# Side-chain mutations in a nanobody designed against prohead protease

Target, prohead protease: MTIQSLILSKLRELPVPVAFETHFEKENMYVVFFINDERPLFCADDEEQLTKYFIQVDIWSKGDYTEIEKQVKQKMRELGAIRTSAFGLYAPDIQMYQKVLRFVMSMPA

Starting nanobody (VHH), numbered sequentially rather than by an antibody scheme: DVQLVESGGGLVQAGGSLRLSCAASGFTFSDYNMYWGRQAPGKGREWVSGISYDGSATAYASSVKGRFTISRDNAKNTLYLQMNNLKPEDTALYYCARDETPVSSPRSGFGLHWGQGTQVTVSS

Co-folded model of the target and the binder:
């Protein structure tokens, strides 16, 4: 089971479209996530025991995303992810809000 | 063939209620998240509400929260939108939509499958 399939399965419990690394070009409400980085969290001398994943979840919306943001945070918490930052942007070219949520989670290697 | 057929639209006075239905066929309805969207004259289509495949999670656009209720009956392959306290700004063509892939798919899609729509007109 890959980290991406684990996150996709959890986020698809949300009532909005969800994609990994790709965008919905014509939709006005959706969620996309990325695995931005992975790093060894704990190593024995000869092998990695735990891996730390840096995850970004973007909420794209033409309007209010507050309810979806709450649900994304809850679903990521259920995975054992810890939110490390959150900030909002507006993309004027496509007239959409982008809420960027960043998380870390650790998994056995 | 995948089909989504909306019904239940009509003309209603402000403050009134309507219940929209979306009959689904050609796929396993209970495997998919479902959505309602709407398009007012001269505007782009906007997401209104969504419901998870098992009905356990729902969400609403802020403009309709507290007035609209999304639900589904997986035994009847039907999606619903109960619209209460309707306002003239709710006038639009209302569409149901399905994700391109089922929730169990290891791959995400790039868009949605949309129905043909049902007209809702709210008079002042």
């Amino acid at each position: 089971m890959t980290i991406q399939s684990l996150i996709l399965s959890k986020l698809r419990e949300l009532p909005v479209p969800v994609a990994f690394e790709t965008h919905f070009e014509k939709e006005n409400m959706y969620v996309v996530f990325f695995i931005n980085d992975e790093r060894p969290l704990f190593c024995a001398d000869d092998e990695e025991q735990l891996t730390k994943y840096f995850i970004q979840v973007d909420i794209w919306s033409k309007g209010d995303y507050t309810e979806i943001e709450k649900q994304v945070k809850q679903k990521m918490r259920e995975l054992g992810a810890i939110r490390t930052s959150a900030f909002g942007l507006y993309a004027p070219d496509i007239q959409m809000y982008q809420k960027v949520l960043r998380f870390v989670m650790s998994m056995p290697a | 063939d995948v089909q989504l057929v909306e019904s239940g639209g009509g003309l209603v006075q402000a403050g009134g209620s309507l219940r929209l239905s979306c009959a689904a066929s050609g796929f396993t309805f209970s495997d998919y998240n479902m959505y309602w969207g709407r398009q007012a004259p001269g505007k782009g289509r906007e997401w209104v509400s969504g419901i998870s495949y098992d009905g356990s999670a729902t969400a609403y656009a802020s403009s309709v929260k507290g007035r609209f209720t999304i639900s589904r009956d997986n035994a009847k392959n039907t999606l619903y939108l109960q619209m209460n306290n309707l306002k003239p700004e709710d006038t639009a063509l209302y569409y149901c939509a399905r994700d391109e892939t089922p929730v169990s798919s290891p791959r995400s899609g790039f868009g949605l499958h949309w129905g043909q729509g049902t007209q809702v007109t709210v008079s002042s």

All structures and outcomes described here are computed predictions, and none comes from an experiment.

## Round 1: L112I

L112, in the binder's CDR3 loop, rests against target P17 and E27. Isoleucine keeps its size and hydrophobicity but branches closer to the backbone. Under L112I, the interface is predicted to become weaker, so the starting design remains the parent sequence, the best design so far.

The variant has no reliably modelled binding arrangement, leaving its contacts unknown. Since the two residues are isomers, side-chain shape probably matters here.

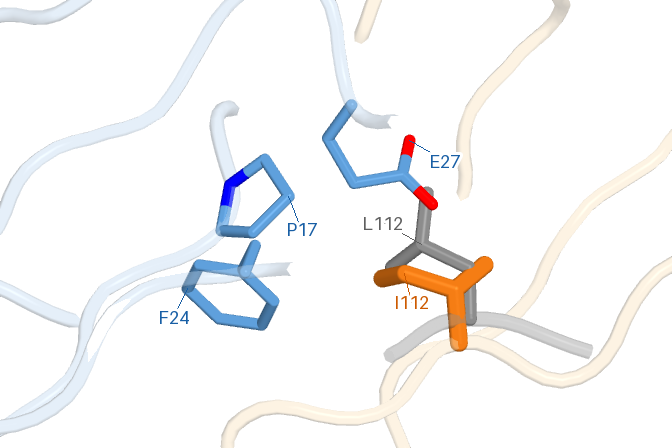
L112I beside target P17, F24 and E27, with the old side chain in gray, the new one in orange and target residues in blue. Only one of the repeated predictions is pictured each time, with dashes for its possible hydrogen bonds; only those that persist from model to model count as bonds in the text.

## Round 2: A59N

A59 in CDR2 lies against I68 on a target helix. Asparagine replaces its methyl group with a larger, polar side chain. The A59N variant, set against the parent sequence, is predicted to be a weaker binder, and alanine stays.

Where N59 would sit is uncertain, but an amide plausibly makes a poor neighbour for the hydrocarbon of I68.

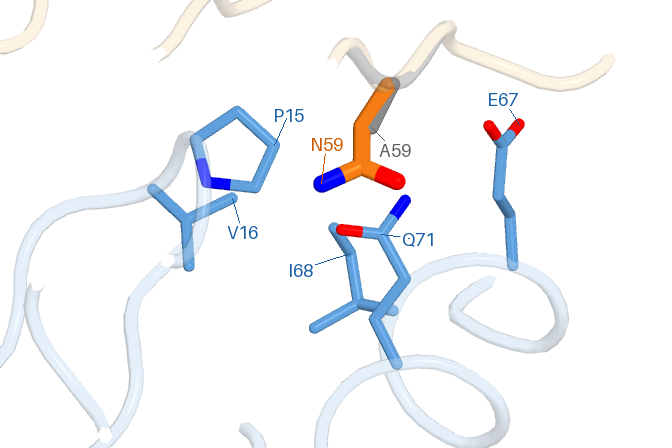
A59N, overlaid on the parent's pose, near target P15, V16, E67, I68 and Q71.

## Round 3: S108D

S108 in CDR3 contacts target A19 and hydrogen-bonds to the backbone of F20, both in a strand. Aspartate introduces a negative charge. With S108D on the binder, predicted binding falls relative to the parent sequence, and the mutation is dropped.

No dependable complex emerges. Aspartate normally cannot donate a hydrogen bond as serine's hydroxyl can, which may cost it the link to the strand.

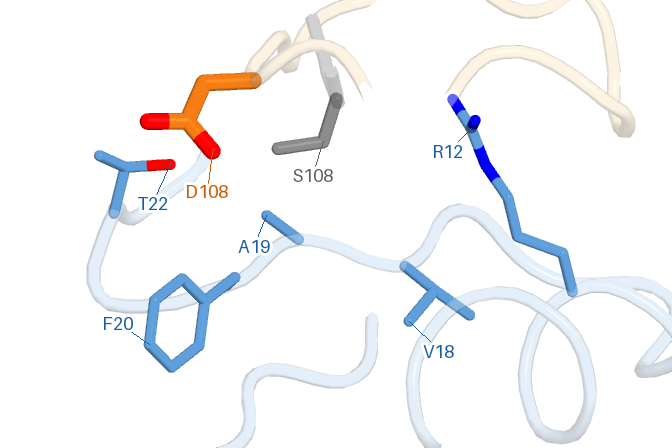
S108D, overlaid on the parent's pose, near target R12, V18, A19, F20 and T22.

## Round 4: V103P

V103 in CDR3 only grazes target R12. Proline ties the side chain back to the backbone in a ring. Under V103P, the modelled interface weakens, so valine is retained.

The variant's placement is unresolved. With so little direct contact to lose, the cause may be a change in loop shape.

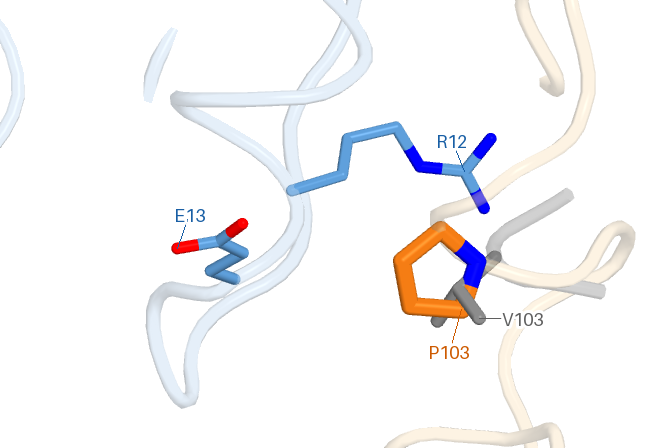
V103P beside target R12 and E13.

## Round 5: Y35M

Y35 in CDR1 lies across target loop residues P15, V16 and P17 and hydrogen-bonds to the V16 backbone. Methionine is flexible and nonaromatic. Compared with the parent sequence, the Y35M variant is expected to bind more weakly and is set aside.

Its contacts cannot be assigned with confidence. Aromatic rings stack well against proline, and methionine probably forfeits both that fit and the hydrogen bond.

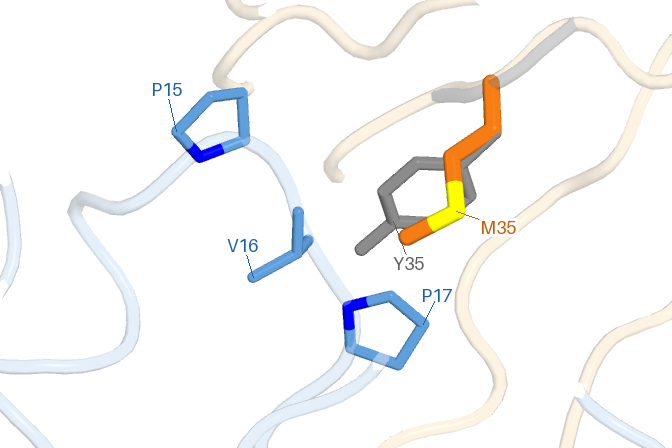
Y35M, overlaid on the parent's pose, near target P15, V16 and P17.

## Round 6: S108G

Glycine removes the side chain of binder S108, the residue that meets target A19 and the F20 backbone. With S108G, computed binding is down against the parent sequence, which keeps its serine.

The predicted geometry is unreliable, but losing the hydroxyl and making CDR3 more flexible could both contribute.

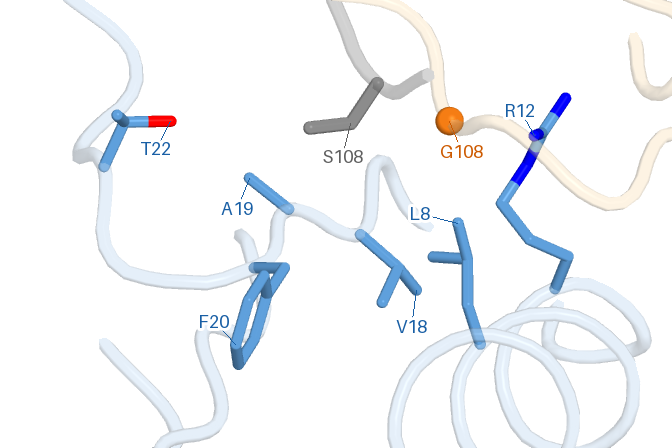
S108G beside target L8, R12, V18, A19, F20 and T22.

## Round 7: S52E

S52 in CDR2 makes only marginal contact with target E13 and P15. Glutamate extends its reach and adds a negative charge. Under S52E, the interface is expected to become weaker, and the parent sequence is unchanged.

The variant has no well-defined position on the target. Repulsion between the new carboxylate and target E13 is a reasonable explanation.

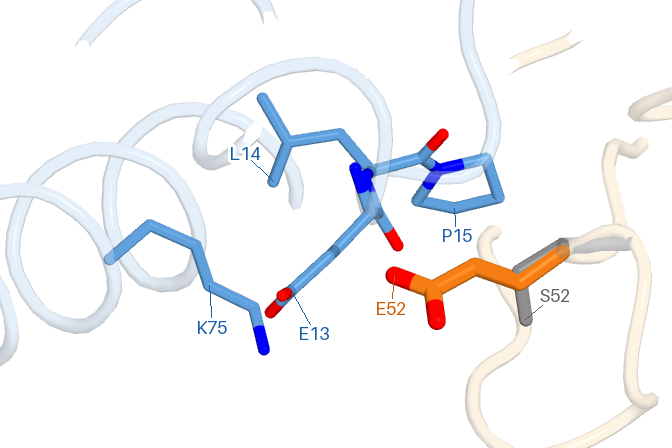
S52E, overlaid on the parent's pose, near target E13, L14, P15 and K75.

## Round 8: S52I

The same binder serine, at the fringe of target E13 and P15, becomes an uncharged, hydrophobic isoleucine. The S52I variant is predicted to be a weaker binder than the parent sequence and is not kept.

Its contacts are likewise uncertain. A branched hydrocarbon may cover polar backbone groups at the end of the target helix without offering them a hydrogen bond.

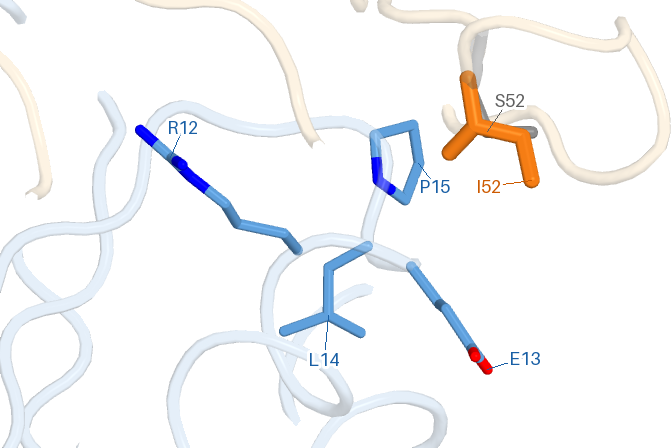
S52I beside target R12, E13, L14 and P15.

## Round 9: L112N

Binder L112, which leans on target P17 and E27, is exchanged for asparagine, similar in branching but polar. With L112N, predicted binding drops below that of the parent sequence, so leucine stays.

The complex is too uncertain to interpret in detail. An amide presumably matches the nonpolar ring of P17 less well than leucine's methyl groups do.

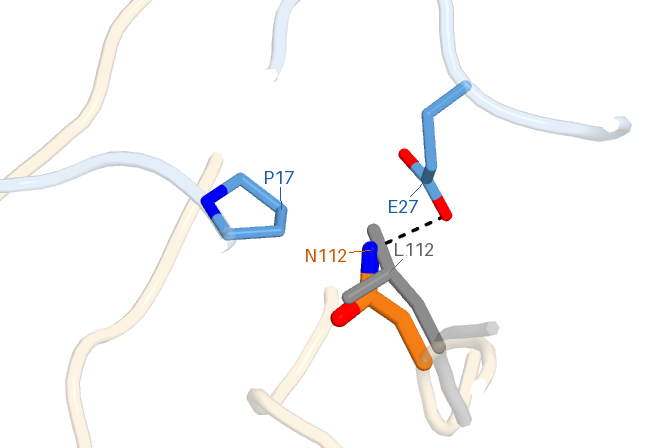
L112N beside target P17 and E27.

## Round 10: S108R

Long, positively charged arginine replaces binder S108 beside target A19 and the F20 backbone. Under S108R, the computed interface becomes weaker, and the mutation is discarded.

No trustworthy placement results. Together with aspartate and glycine, arginine suggests that this site favors a small, neutral side chain able to hydrogen-bond at short range.

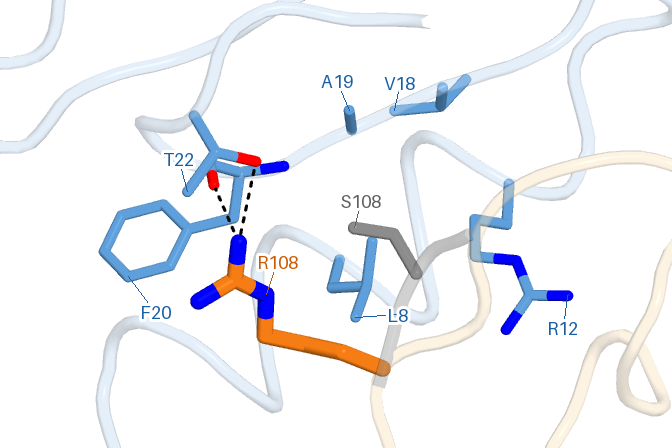
S108R beside target L8, R12, V18, A19, F20 and T22.

## Round 11: L112R

Binder L112 contacts target P17 and the acidic E27, and arginine brings a positive charge to this spot. Set against the parent sequence, the L112R variant is modelled as a weaker binder and is not carried forward.

Its arrangement is too doubtful to establish a salt bridge. Any attraction to E27 apparently fails to repay the loss of leucine's compact, nonpolar contact.

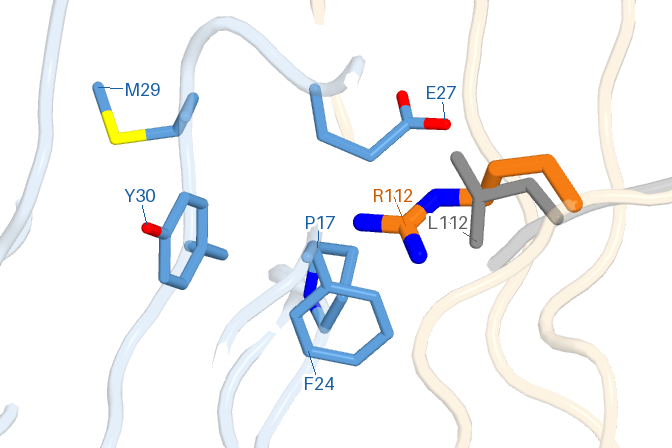
L112R, overlaid on the parent's pose, near target P17, F24, E27, M29 and Y30.

## Round 12: G50Y

G50 in CDR2 scarcely reaches target P15. Tyrosine adds a large aromatic ring. With G50Y on the binder, expected binding is down relative to the parent sequence, and glycine remains.

The prediction does not settle on a clear complex. There may be too little room between the proteins for a ring at this position.

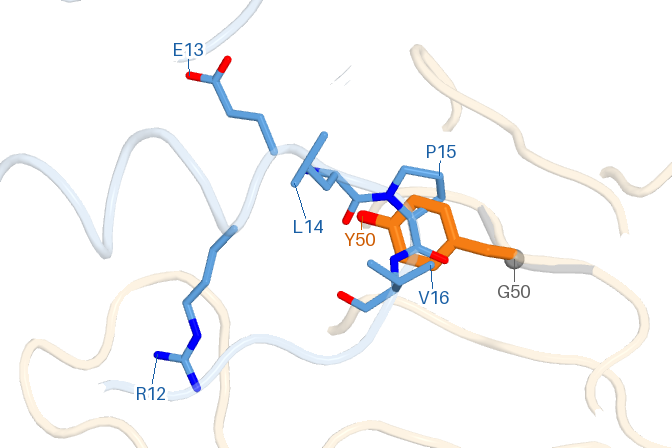
G50Y, overlaid on the parent's pose, near target R12, E13, L14, P15 and V16.

## Round 13: T101V

T101 in CDR3 hydrogen-bonds to target R12. Valine has nearly the same shape, with a methyl group in place of the hydroxyl. Under T101V, the interface is predicted to become much stronger, and this variant becomes the parent sequence.

V101 only brushes R12, and the backbone of neighbouring binder P102 also loses its hydrogen bond to that residue. These contacts do not explain the gain. One possibility is that releasing the bonds lets CDR3 and R12 settle into a better overall fit.

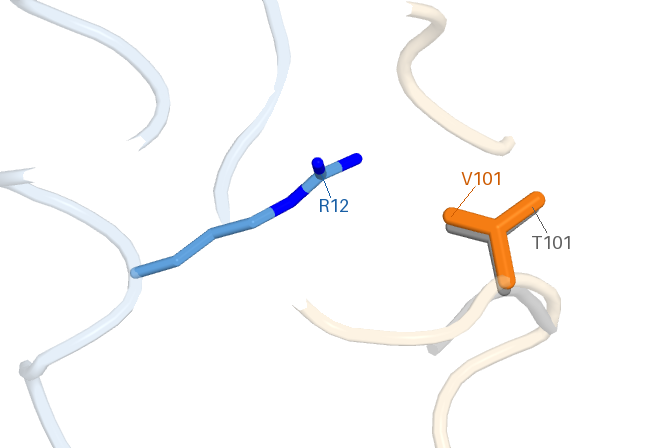
T101V beside target R12.

## Round 14: L112Q

In the parent sequence carrying V101, L112 still rests against target P17 and E27. Glutamine offers a longer, neutral amide. The L112Q variant is predicted to be a far weaker binder than this parent, so leucine is kept.

The new side chain cannot be located reliably. Isoleucine, asparagine, arginine and glutamine all fall short, suggesting that the site depends on both the hydrophobicity and the shape of leucine.

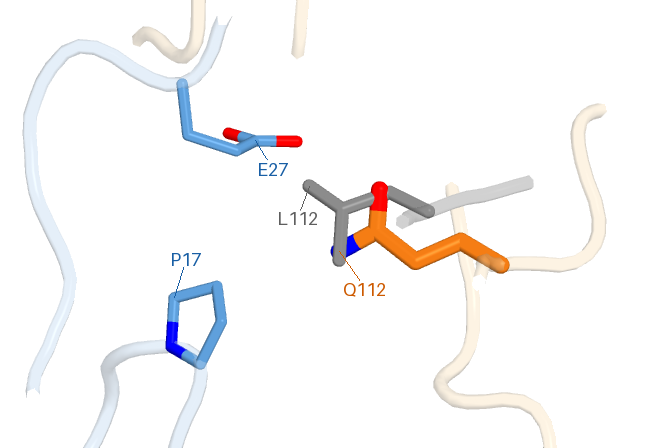
L112Q beside target P17 and E27.

## Round 15: D99H

D99 in CDR3 has only a glancing contact with target P17. Histidine replaces its carboxylate with a bulkier ring. With D99H, computed binding falls sharply against the parent sequence, and aspartate stays.

There is no credible model of the bound variant, and the slight original contact does not account for so large a loss. D99 may help to shape CDR3, or histidine may crowd its surroundings.

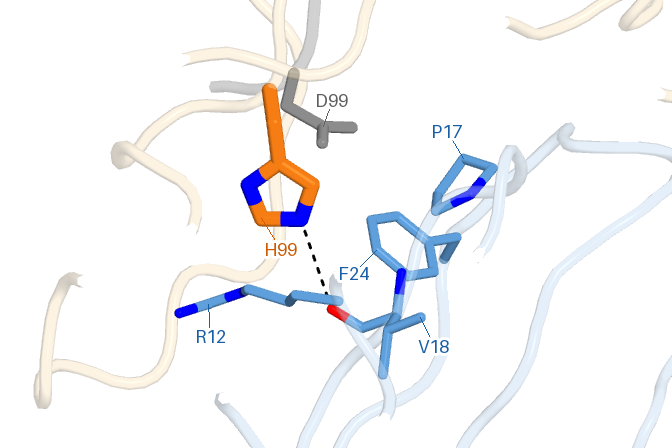
D99H beside target R12, P17, V18 and F24.

## Round 16: S52N

Binder S52, just within reach of target E13 and P15, becomes asparagine, a somewhat longer polar residue. Under S52N, the modelled interface becomes stronger, and the mutation joins T101V in the parent sequence.

N52 lies against E13 and hydrogen-bonds to its backbone, while binder A59 gains a contact with target P15. The amide probably supplies reach that serine lacks and a donor that glutamate and isoleucine lack, although those two mutations were assessed without T101V.

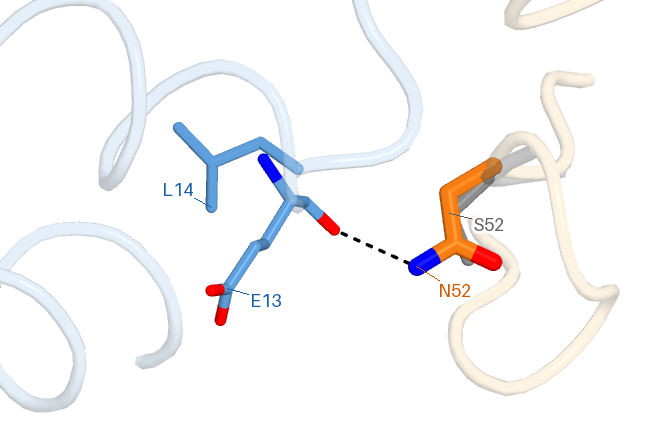
S52N beside target E13 and L14.

## The design carrying T101V and S52N

The best-ranked sequence of the series: DVQLVESGGGLVQAGGSLRLSCAASGFTFSDYNMYWGRQAPGKGREWVSGINYDGSATAYASSVKGRFTISRDNAKNTLYLQMNNLKPEDTALYYCARDEVPVSSPRSGFGLHWGQGTQVTVSS

Its predicted binding is far better than that of the starting design, and its interface is modelled with moderate confidence. Target R12 now meets the binder's V103 and hydrogen-bonds to the backbones of S105 and R107.

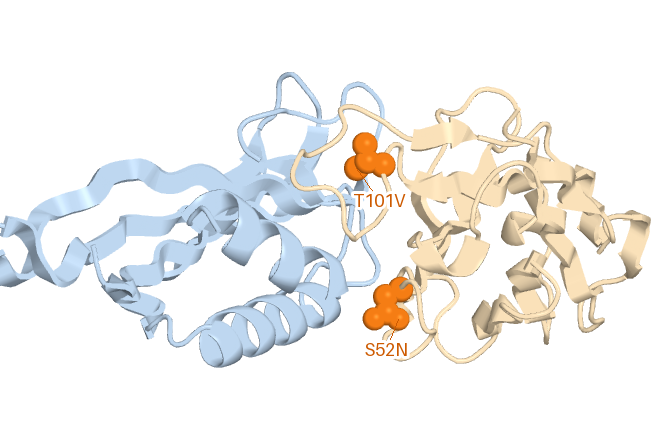
The whole final complex, with the target in pale blue, the binder in pale orange and the side chains introduced by T101V and S52N as orange spheres.

## What this target wants from a binder

The predictions favor a binder that covers the target's P15–P17 loop with well-fitted nonpolar surface. Binder Y35 supplies an aromatic ring and a hydrogen bond, L112 supplies a leucine against P17, and the small A57 and A59 lie against P15.

Around this patch, they favor short, neutral polar side chains that reach the target's backbone: binder N33 to R12 and L14, N52 to E13, and S108 to F20. At binder position 101, nonpolar valine is preferred to threonine, even at the cost of hydrogen bonds.

Other modelled contacts extend the interface. Binder W47 rests against target V16 and M29, F110 meets T22, W114 hydrogen-bonds to E27, and K65 forms a salt bridge with E67. Like N33 and A57, these binder positions are not varied here, so their preferences remain untested.

The predictions disfavor charge or glycine at binder position 108, polar residues or isoleucine at 112, glutamate or isoleucine at 52, methionine at 35 and asparagine at 59. They also disfavor tyrosine at 50, histidine at 99 and proline at 103, so a position that makes little contact with the target is not necessarily free to change.